The target is a MoaD/ThiS family protein from a Thermoproteota archaeon. Its site is a largely hydrophobic patch of beta strands bordered by loops.

Target sequence: MKVRFKLFSIFREEAGASEVVVQIPEGSTILDAVKELARVKPRLKKRLLNGDGTLKRGFHLMRDQRWPKPDEKVRDGDLIVIFPPVGGG

Starting binder, a nanobody: QVQLQESGGGLVQAGGSLRLSCAVSGSTGRIFLMGWYRQAPGKQREFVASIIVVDIILYRDSVKGRFTISRDNAKNTVYLQMNSLKPEDTAVYYCNAAVSLGYNEEDFPRYWGQGTQVTVSS

Predicted starting complex, target first:
Amino acid sequence: MKVRFKLFSIFREEAGASEVVVQIPEGSTILDAVKELARVKPRLKKRLLNGDGTLKRGFHLMRDQRWPKPDEKVRDGDLIVIFPPVGGG
Amino acid sequence: QVQLQESGGGLVQAGGSLRLSCAVSGSTGRIFLMGWYRQAPGKQREFVASIIVVDIILYRDSVKGRFTISRDNAKNTVYLQMNSLKPEDTAVYYCNAAVSLGYNEEDFPRYWGQGTQVTVSS
Repeated sequence: MKVRFKLFSIFREEAGASEVVVQIPEGSTILDAVKELARVKPRLKKRLLNGDGTLKRGFHLMRDQRWPKPDEKVRDGDLIVIFPPVGGG
Repeated sequence: QVQLQESGGGLVQAGGSLRLSCAVSGSTGRIFLMGWYRQAPGKQREFVASIIVVDIILYRDSVKGRFTISRDNAKNTVYLQMNSLKPEDTAVYYCNAAVSLGYNEEDFPRYWGQGTQVTVSS
């Protein structure tokens, strides 16, 4: 199934693209999709993932105008938006 | 309390234009996201457009090129410029805002306006 990432700011710059489409197995999670993005765009790996393969803190990831949990399942054709944090609050 | 007030709805002929406004009032934290949704009779509410901070703008595919979302930070107001209106755009349009209470929140509180009617006649 296909998942689309829209990338903003430093994420767009380091990916060299504003949008990246990844192919992942049916039943994959948000985290699985991010791991595939990092595989396709290796410069993003250290911004997105910890050494243990969990999501890094310090950026926003949105689907359906909300922040999904990393273990939520993705759907075919999902749009995931990645951008840097709003200032501390 | 945070309150959202939409304005600018009305009746317009197909091919015409309207500009919706949504003013946010109440002492708030940072407004992280503002957006527009719409609901036609007998249908589910659907996403139209959003602006996340100043540089992230998203549109429903069916309105791209016809609708433009913008923001006036000085007035705490978001606008939806609707051009080339079609009868299919007829709906109640709702303003929505997500307010940041702090960086470490998993989700932000959401606030909704009461809606403004847009009717596009053929």

The target's strands present Phe8, Met62, Val81 and Phe83 alongside Arg4, Lys6 and His60, while its loops supply Gln65, Arg66, Trp67 and Pro84 through Val86. Numbering is sequential along each chain and follows no antibody scheme. All structures and binding outcomes here come from computational prediction, and none has been measured.

Round 1 changes the binder's Val53 to Arg in CDR2 and Glu105 to Ile in CDR3, for a predicted gain. Arg53 keeps valine's contact with target Val86 and adds a hydrogen bond to the target's Pro85 backbone. Ile105 lies against target Trp67, where glutamate had no steady partner. Either edit could be responsible, and both enter the running best.

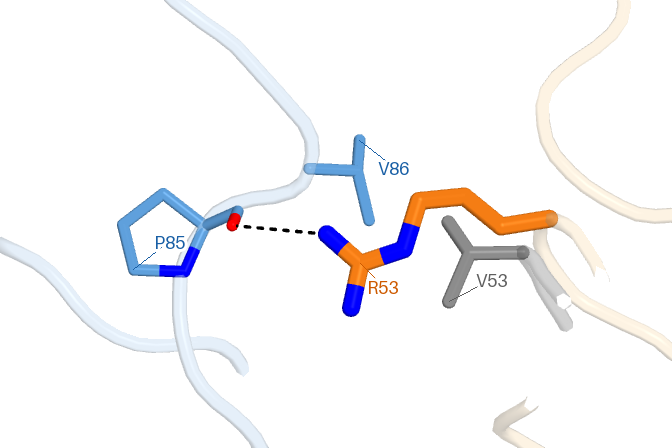
Val53 to Arg beside target Pro85 and Val86, with the old side chain gray, the new one orange and target residues blue. Here and below, any dashes link polar atoms that lie close in one sampled model; a bond that most other predictions lack is treated as absent in the text.

In round 2, Leu33 to Phe in CDR1 and Arg53 to Leu are strongly disfavored by the calculation. The binder can no longer be placed reliably. Leucine cannot make arginine's side-chain hydrogen bond, and phenylalanine may crowd the spot where Leu33 meets target Met62.

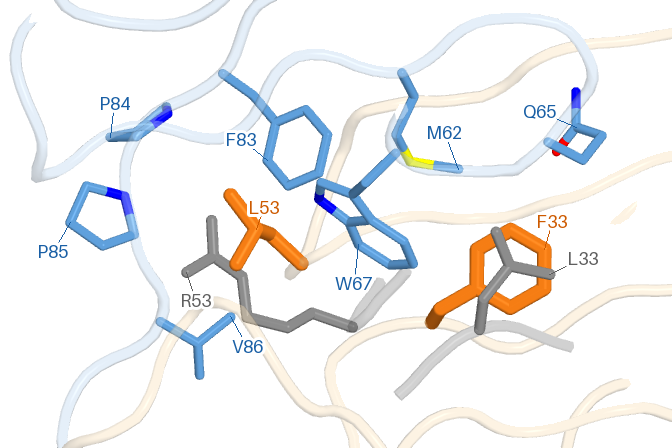
Arg53 to Leu and Leu33 to Phe, with target Met62, Pro85 and Val86.

Round 3 pairs Asp55 to Gly with Ile56 to Leu in CDR2, and predicted binding is greatly reduced. Asp55 only grazes target Phe8, whereas Ile56 rests on the target's Phe8 and Phe83. No dependable complex emerges for the variant; leucine's different branching may fit these rings poorly, or glycine may loosen the loop.

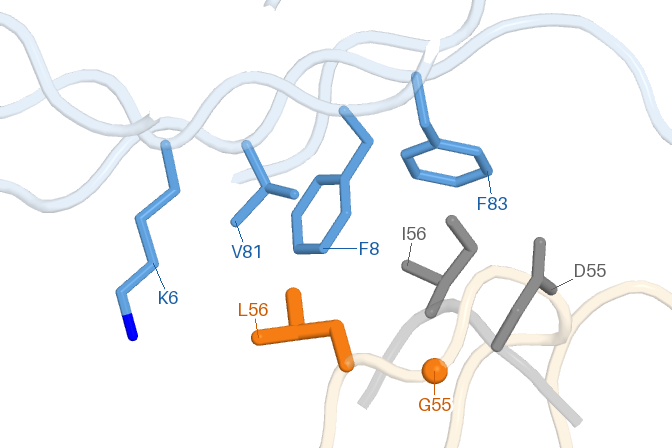
Ile56 to Leu and Asp55 to Gly, near target Phe8 and Phe83.

Arg53 to Tyr and, in CDR3, Tyr103 to Asn give a predicted loss in round 4. Tyr53 hydrogen-bonds to the target's His60 and Val86 backbone but gives up the bond to Pro85, and binder Phe32 leaves target Val86. Position 103 loses only a faint touch on target Gly89. New contacts need not mean a better design.

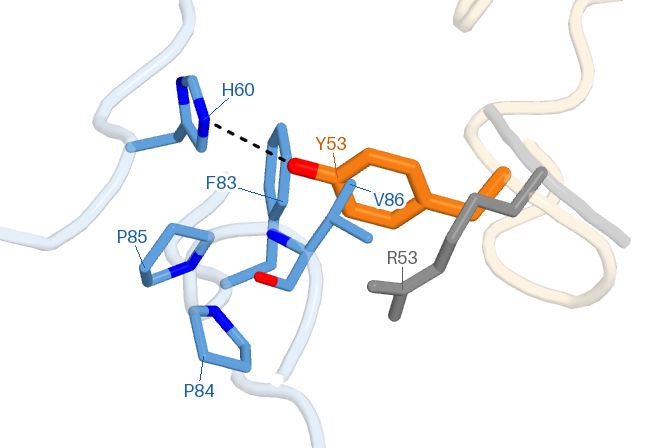
Arg53 to Tyr among target His60, Phe83, Pro85 and Val86.

Round 5, Glu106 to Tyr with Arg110 to Asn in CDR3, is predicted to be harmful. Glu106's salt bridge to target Lys69 gives way to glancing contacts with target Arg57 and Trp67. The shorter Asn110 loses arginine's hydrogen bond to the target's Gln65 backbone. Either polar loss could matter.

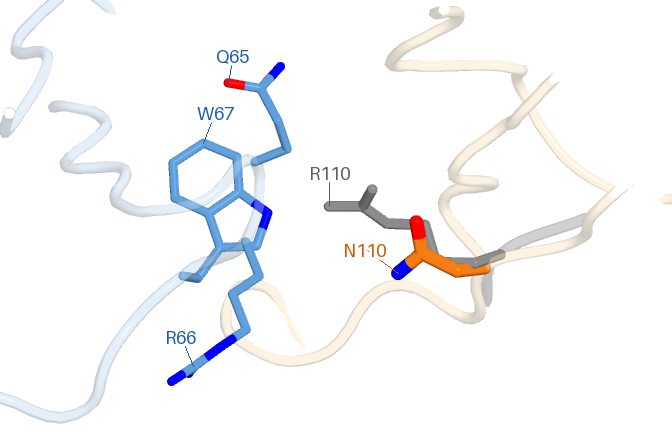
Arg110 to Asn beside target Gln65, Arg66 and Trp67.

Round 6 tries Tyr103 to Ile and Arg110 to Phe, with a large predicted loss. The variant's position on the target is uncertain. Tyr103 contributes little contact, so suspicion falls on Phe110, whose ring cannot donate a hydrogen bond to target Gln65.

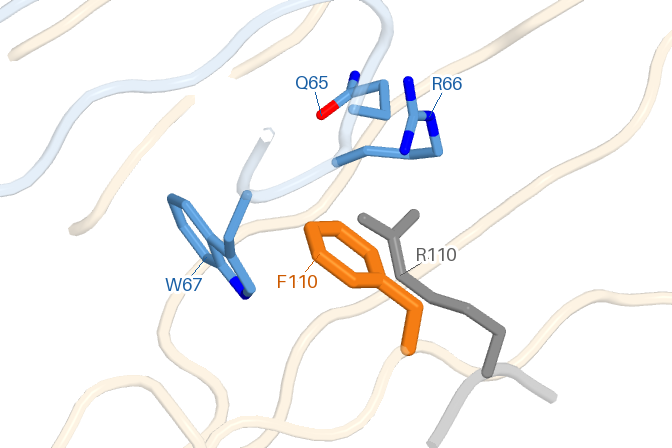
Arg110 to Phe, with target Gln65 through Trp67.

In round 7, Ile56 to Ala and Arg110 to Pro are predicted to be very harmful. No trustworthy arrangement results. Alanine is probably too small to span target Phe8 and Phe83, while proline constrains CDR3 and removes the side chain that reaches target Gln65.

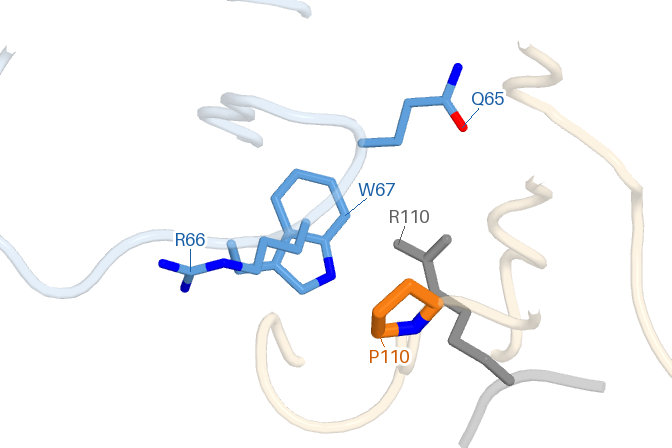
Arg110 to Pro near target Gln65, Arg66 and Trp67.

Round 8 combines Arg53 to Tyr with Phe108 to Met in CDR3, and the calculation disfavors the pair. Met108 keeps phenylalanine's contact with target Trp67. Tyr53 lies against target Phe83 and Val86 but again lacks the bond to Pro85, suggesting that packing does not replace it.

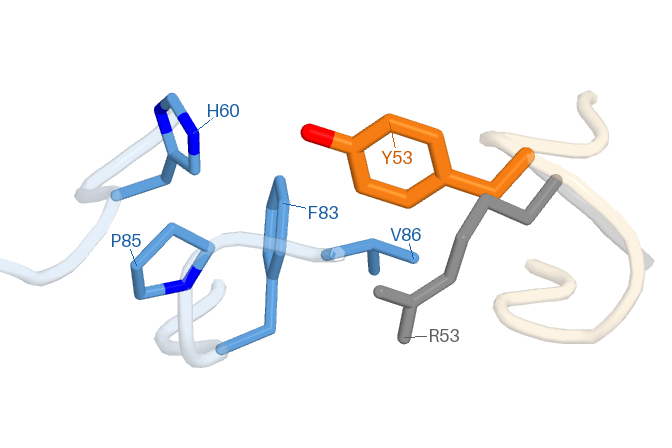
Arg53 to Tyr, with target Phe83, Pro85 and Val86.

With Ile56 to Val and Glu106 to Arg in round 9, predicted binding is improved. Valine, beta-branched like isoleucine, still meets target Phe8 and Phe83. Arg106 trades the salt bridge with target Lys69 for contact with target Trp67, whose aromatic face could suit a flat, cationic guanidinium group. Although binder Phe32 loses target Val86, this variant becomes the running best.

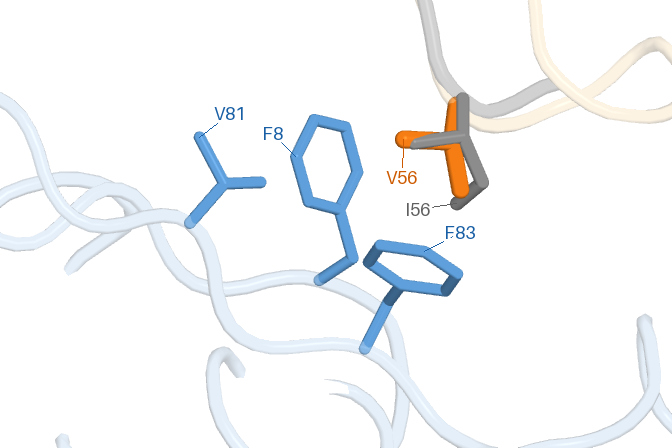
Ile56 to Val beside target Phe8, Val81 and Phe83.

Round 10 makes Ile57 to Val in CDR2 and Arg110 to Lys, a predicted loss. Position 57 stays marginal to the interface. Lysine preserves the hydrogen bond to the target's Gln65 backbone but not the packing against target Arg66, and Gln65 swaps a hydrogen bond with binder Ser50 for one with binder Tyr37. Arginine's shape may therefore count as well as its bonding.

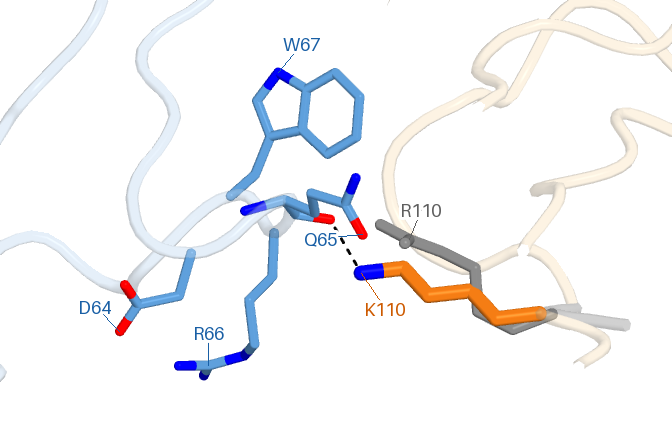
Arg110 to Lys alongside target Asp64 through Trp67.

Arg53 to Phe and Phe108 to Trp, in round 11, sharply reduce predicted binding. In the running best, Arg53 bonds to the target backbone at Pro84 and Pro85; phenylalanine offers only packing, against target His60, Phe83 and Val86. Position 108 shifts from target Trp67 to His60, and binder Leu58 loses target Lys6 and Phe8.

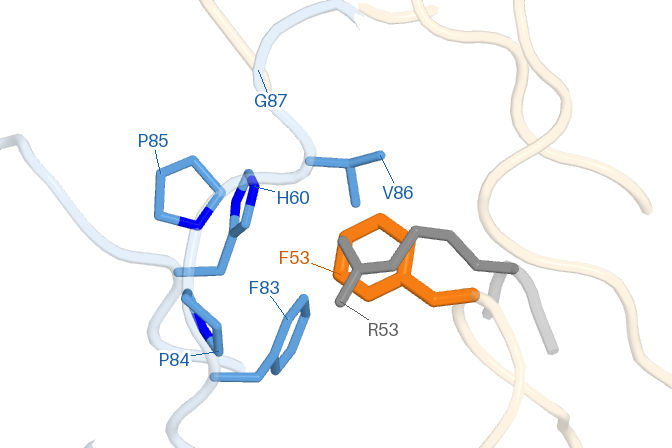
Arg53 to Phe among target His60 and Phe83 through Gly87.

In round 12, Leu58 to Val in CDR2 and Asn104 to Asp in CDR3 are favored by the calculation. Val58 keeps target Val81 but releases Lys6 and Phe8, and position 104 has no steady contact before or after. Target Trp67 gains binder Ile52 and Ile105 while losing Phe108, and binder Leu33 meets target Gln65. This repacking may help, though the contacts give no clear explanation. Both edits are carried forward.

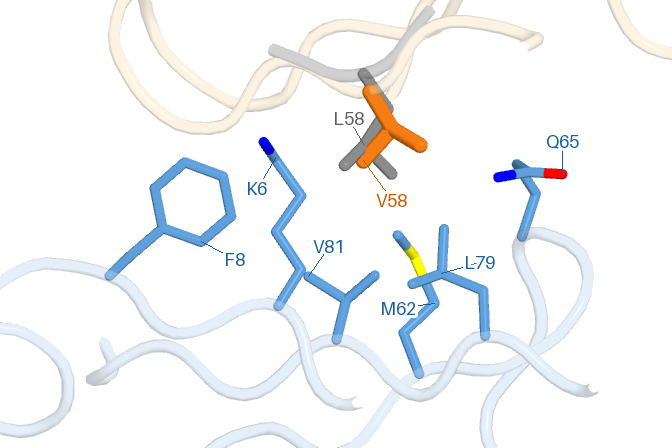
Leu58 to Val, with target Lys6, Phe8 and Val81.

Round 13 introduces Asp55 to Val and Val56 to Phe, and the predicted loss is large. The binder finds no convincing placement. Asp55 only brushes target Phe8, but Val56 sits against target Phe8 and Phe83, where another ring may not fit.

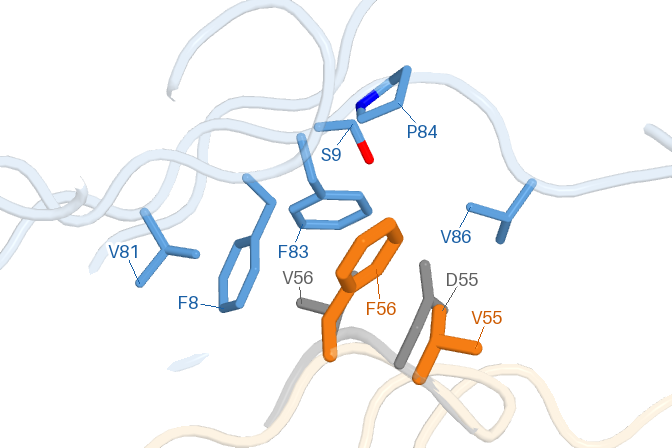
Val56 to Phe and Asp55 to Val near target Phe8 and Phe83.

Leu33 to Asn accompanies Val56 to Phe in round 14, a combination predicted to be severely harmful. The complex is again unresolved. Besides possible crowding at position 56, a small polar residue replaces the leucine that rests on target Gln65.

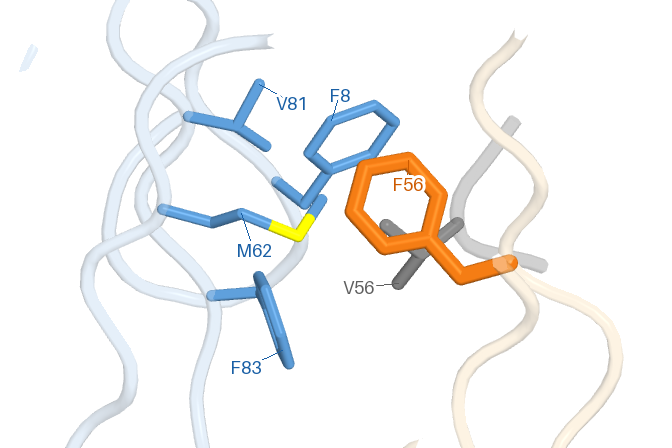
Val56 to Phe, with target Phe8, Met62, Val81 and Phe83.

Round 15 brings Leu33 to Phe and Ile52 to Lys, which the calculation strongly disfavors. No reliable geometry is available, but Ile52, in CDR2, nestles among target Met62, Trp67 and Phe83, where burying a charge is probably costly. Phe33 may also be too bulky beside target Gln65.

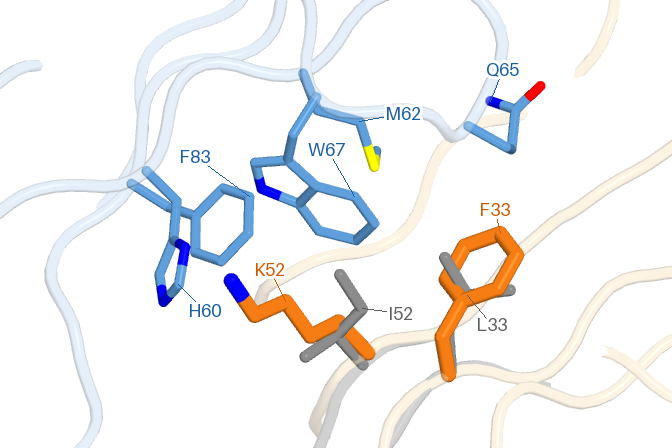
Ile52 to Lys and Leu33 to Phe, overlaid on the earlier design's pose, with target Met62, Gln65, Trp67 and Phe83.

In round 16, Gly29 to Leu in CDR1 and Val56 to Phe leave predicted binding much reduced. Gly29 has no steady target contact, and the variant has no well-defined docking position. Phe56 has now fared badly with different partner edits, which suggests crowding at target Phe8 and Phe83 without isolating it.

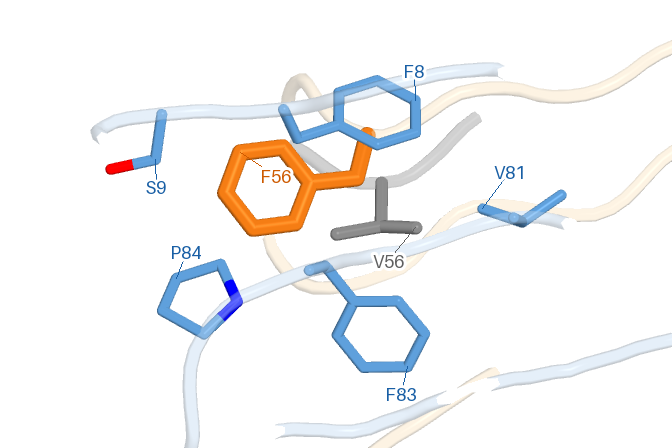
Val56 to Phe beside target Phe8, Val81 and Phe83.

The overall best is the design from round 12, carrying Val53 to Arg, Ile56 to Val, Leu58 to Val, Asn104 to Asp, Glu105 to Ile and Glu106 to Arg. It shows a large predicted gain over the start, with moderate confidence in its modelled interface.

Final sequence: QVQLQESGGGLVQAGGSLRLSCAVSGSTGRIFLMGWYRQAPGKQREFVASIIRVDVIVYRDSVKGRFTISRDNAKNTVYLQMNSLKPEDTAVYYCNAAVSLGYDIRDFPRYWGQGTQVTVSS

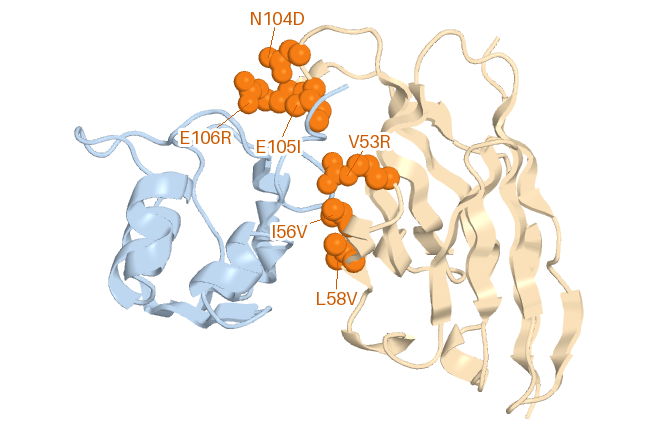
The final complex, with the target pale blue, the binder pale orange and side chains that differ from the start as orange spheres.

Because the edits came in pairs, the needs of single positions remain inferences. The predictions favor compact aliphatic side chains in CDR2 over the target's hydrophobic patch: Ile52 against target Met62, Trp67 and Phe83, a beta-branched valine or isoleucine at 56 against target Phe8 and Phe83, and Val58 against target Val81. At the target's loops they favor long hydrogen-bond donors, with binder Arg53 reaching the backbone around Pro84 and Pro85, and binder Arg110 that of Gln65. The binder's Phe32, Ile105 and Arg106 cover target Trp67, while its Leu33 and Phe47 rest on target Gln65.

The predictions disfavor designs that put leucine, alanine or phenylalanine at binder position 56, lysine at 52, or phenylalanine or asparagine at 33. They also argue against exchanging Arg53 for leucine or an aromatic ring, and against replacing Arg110, even with lysine.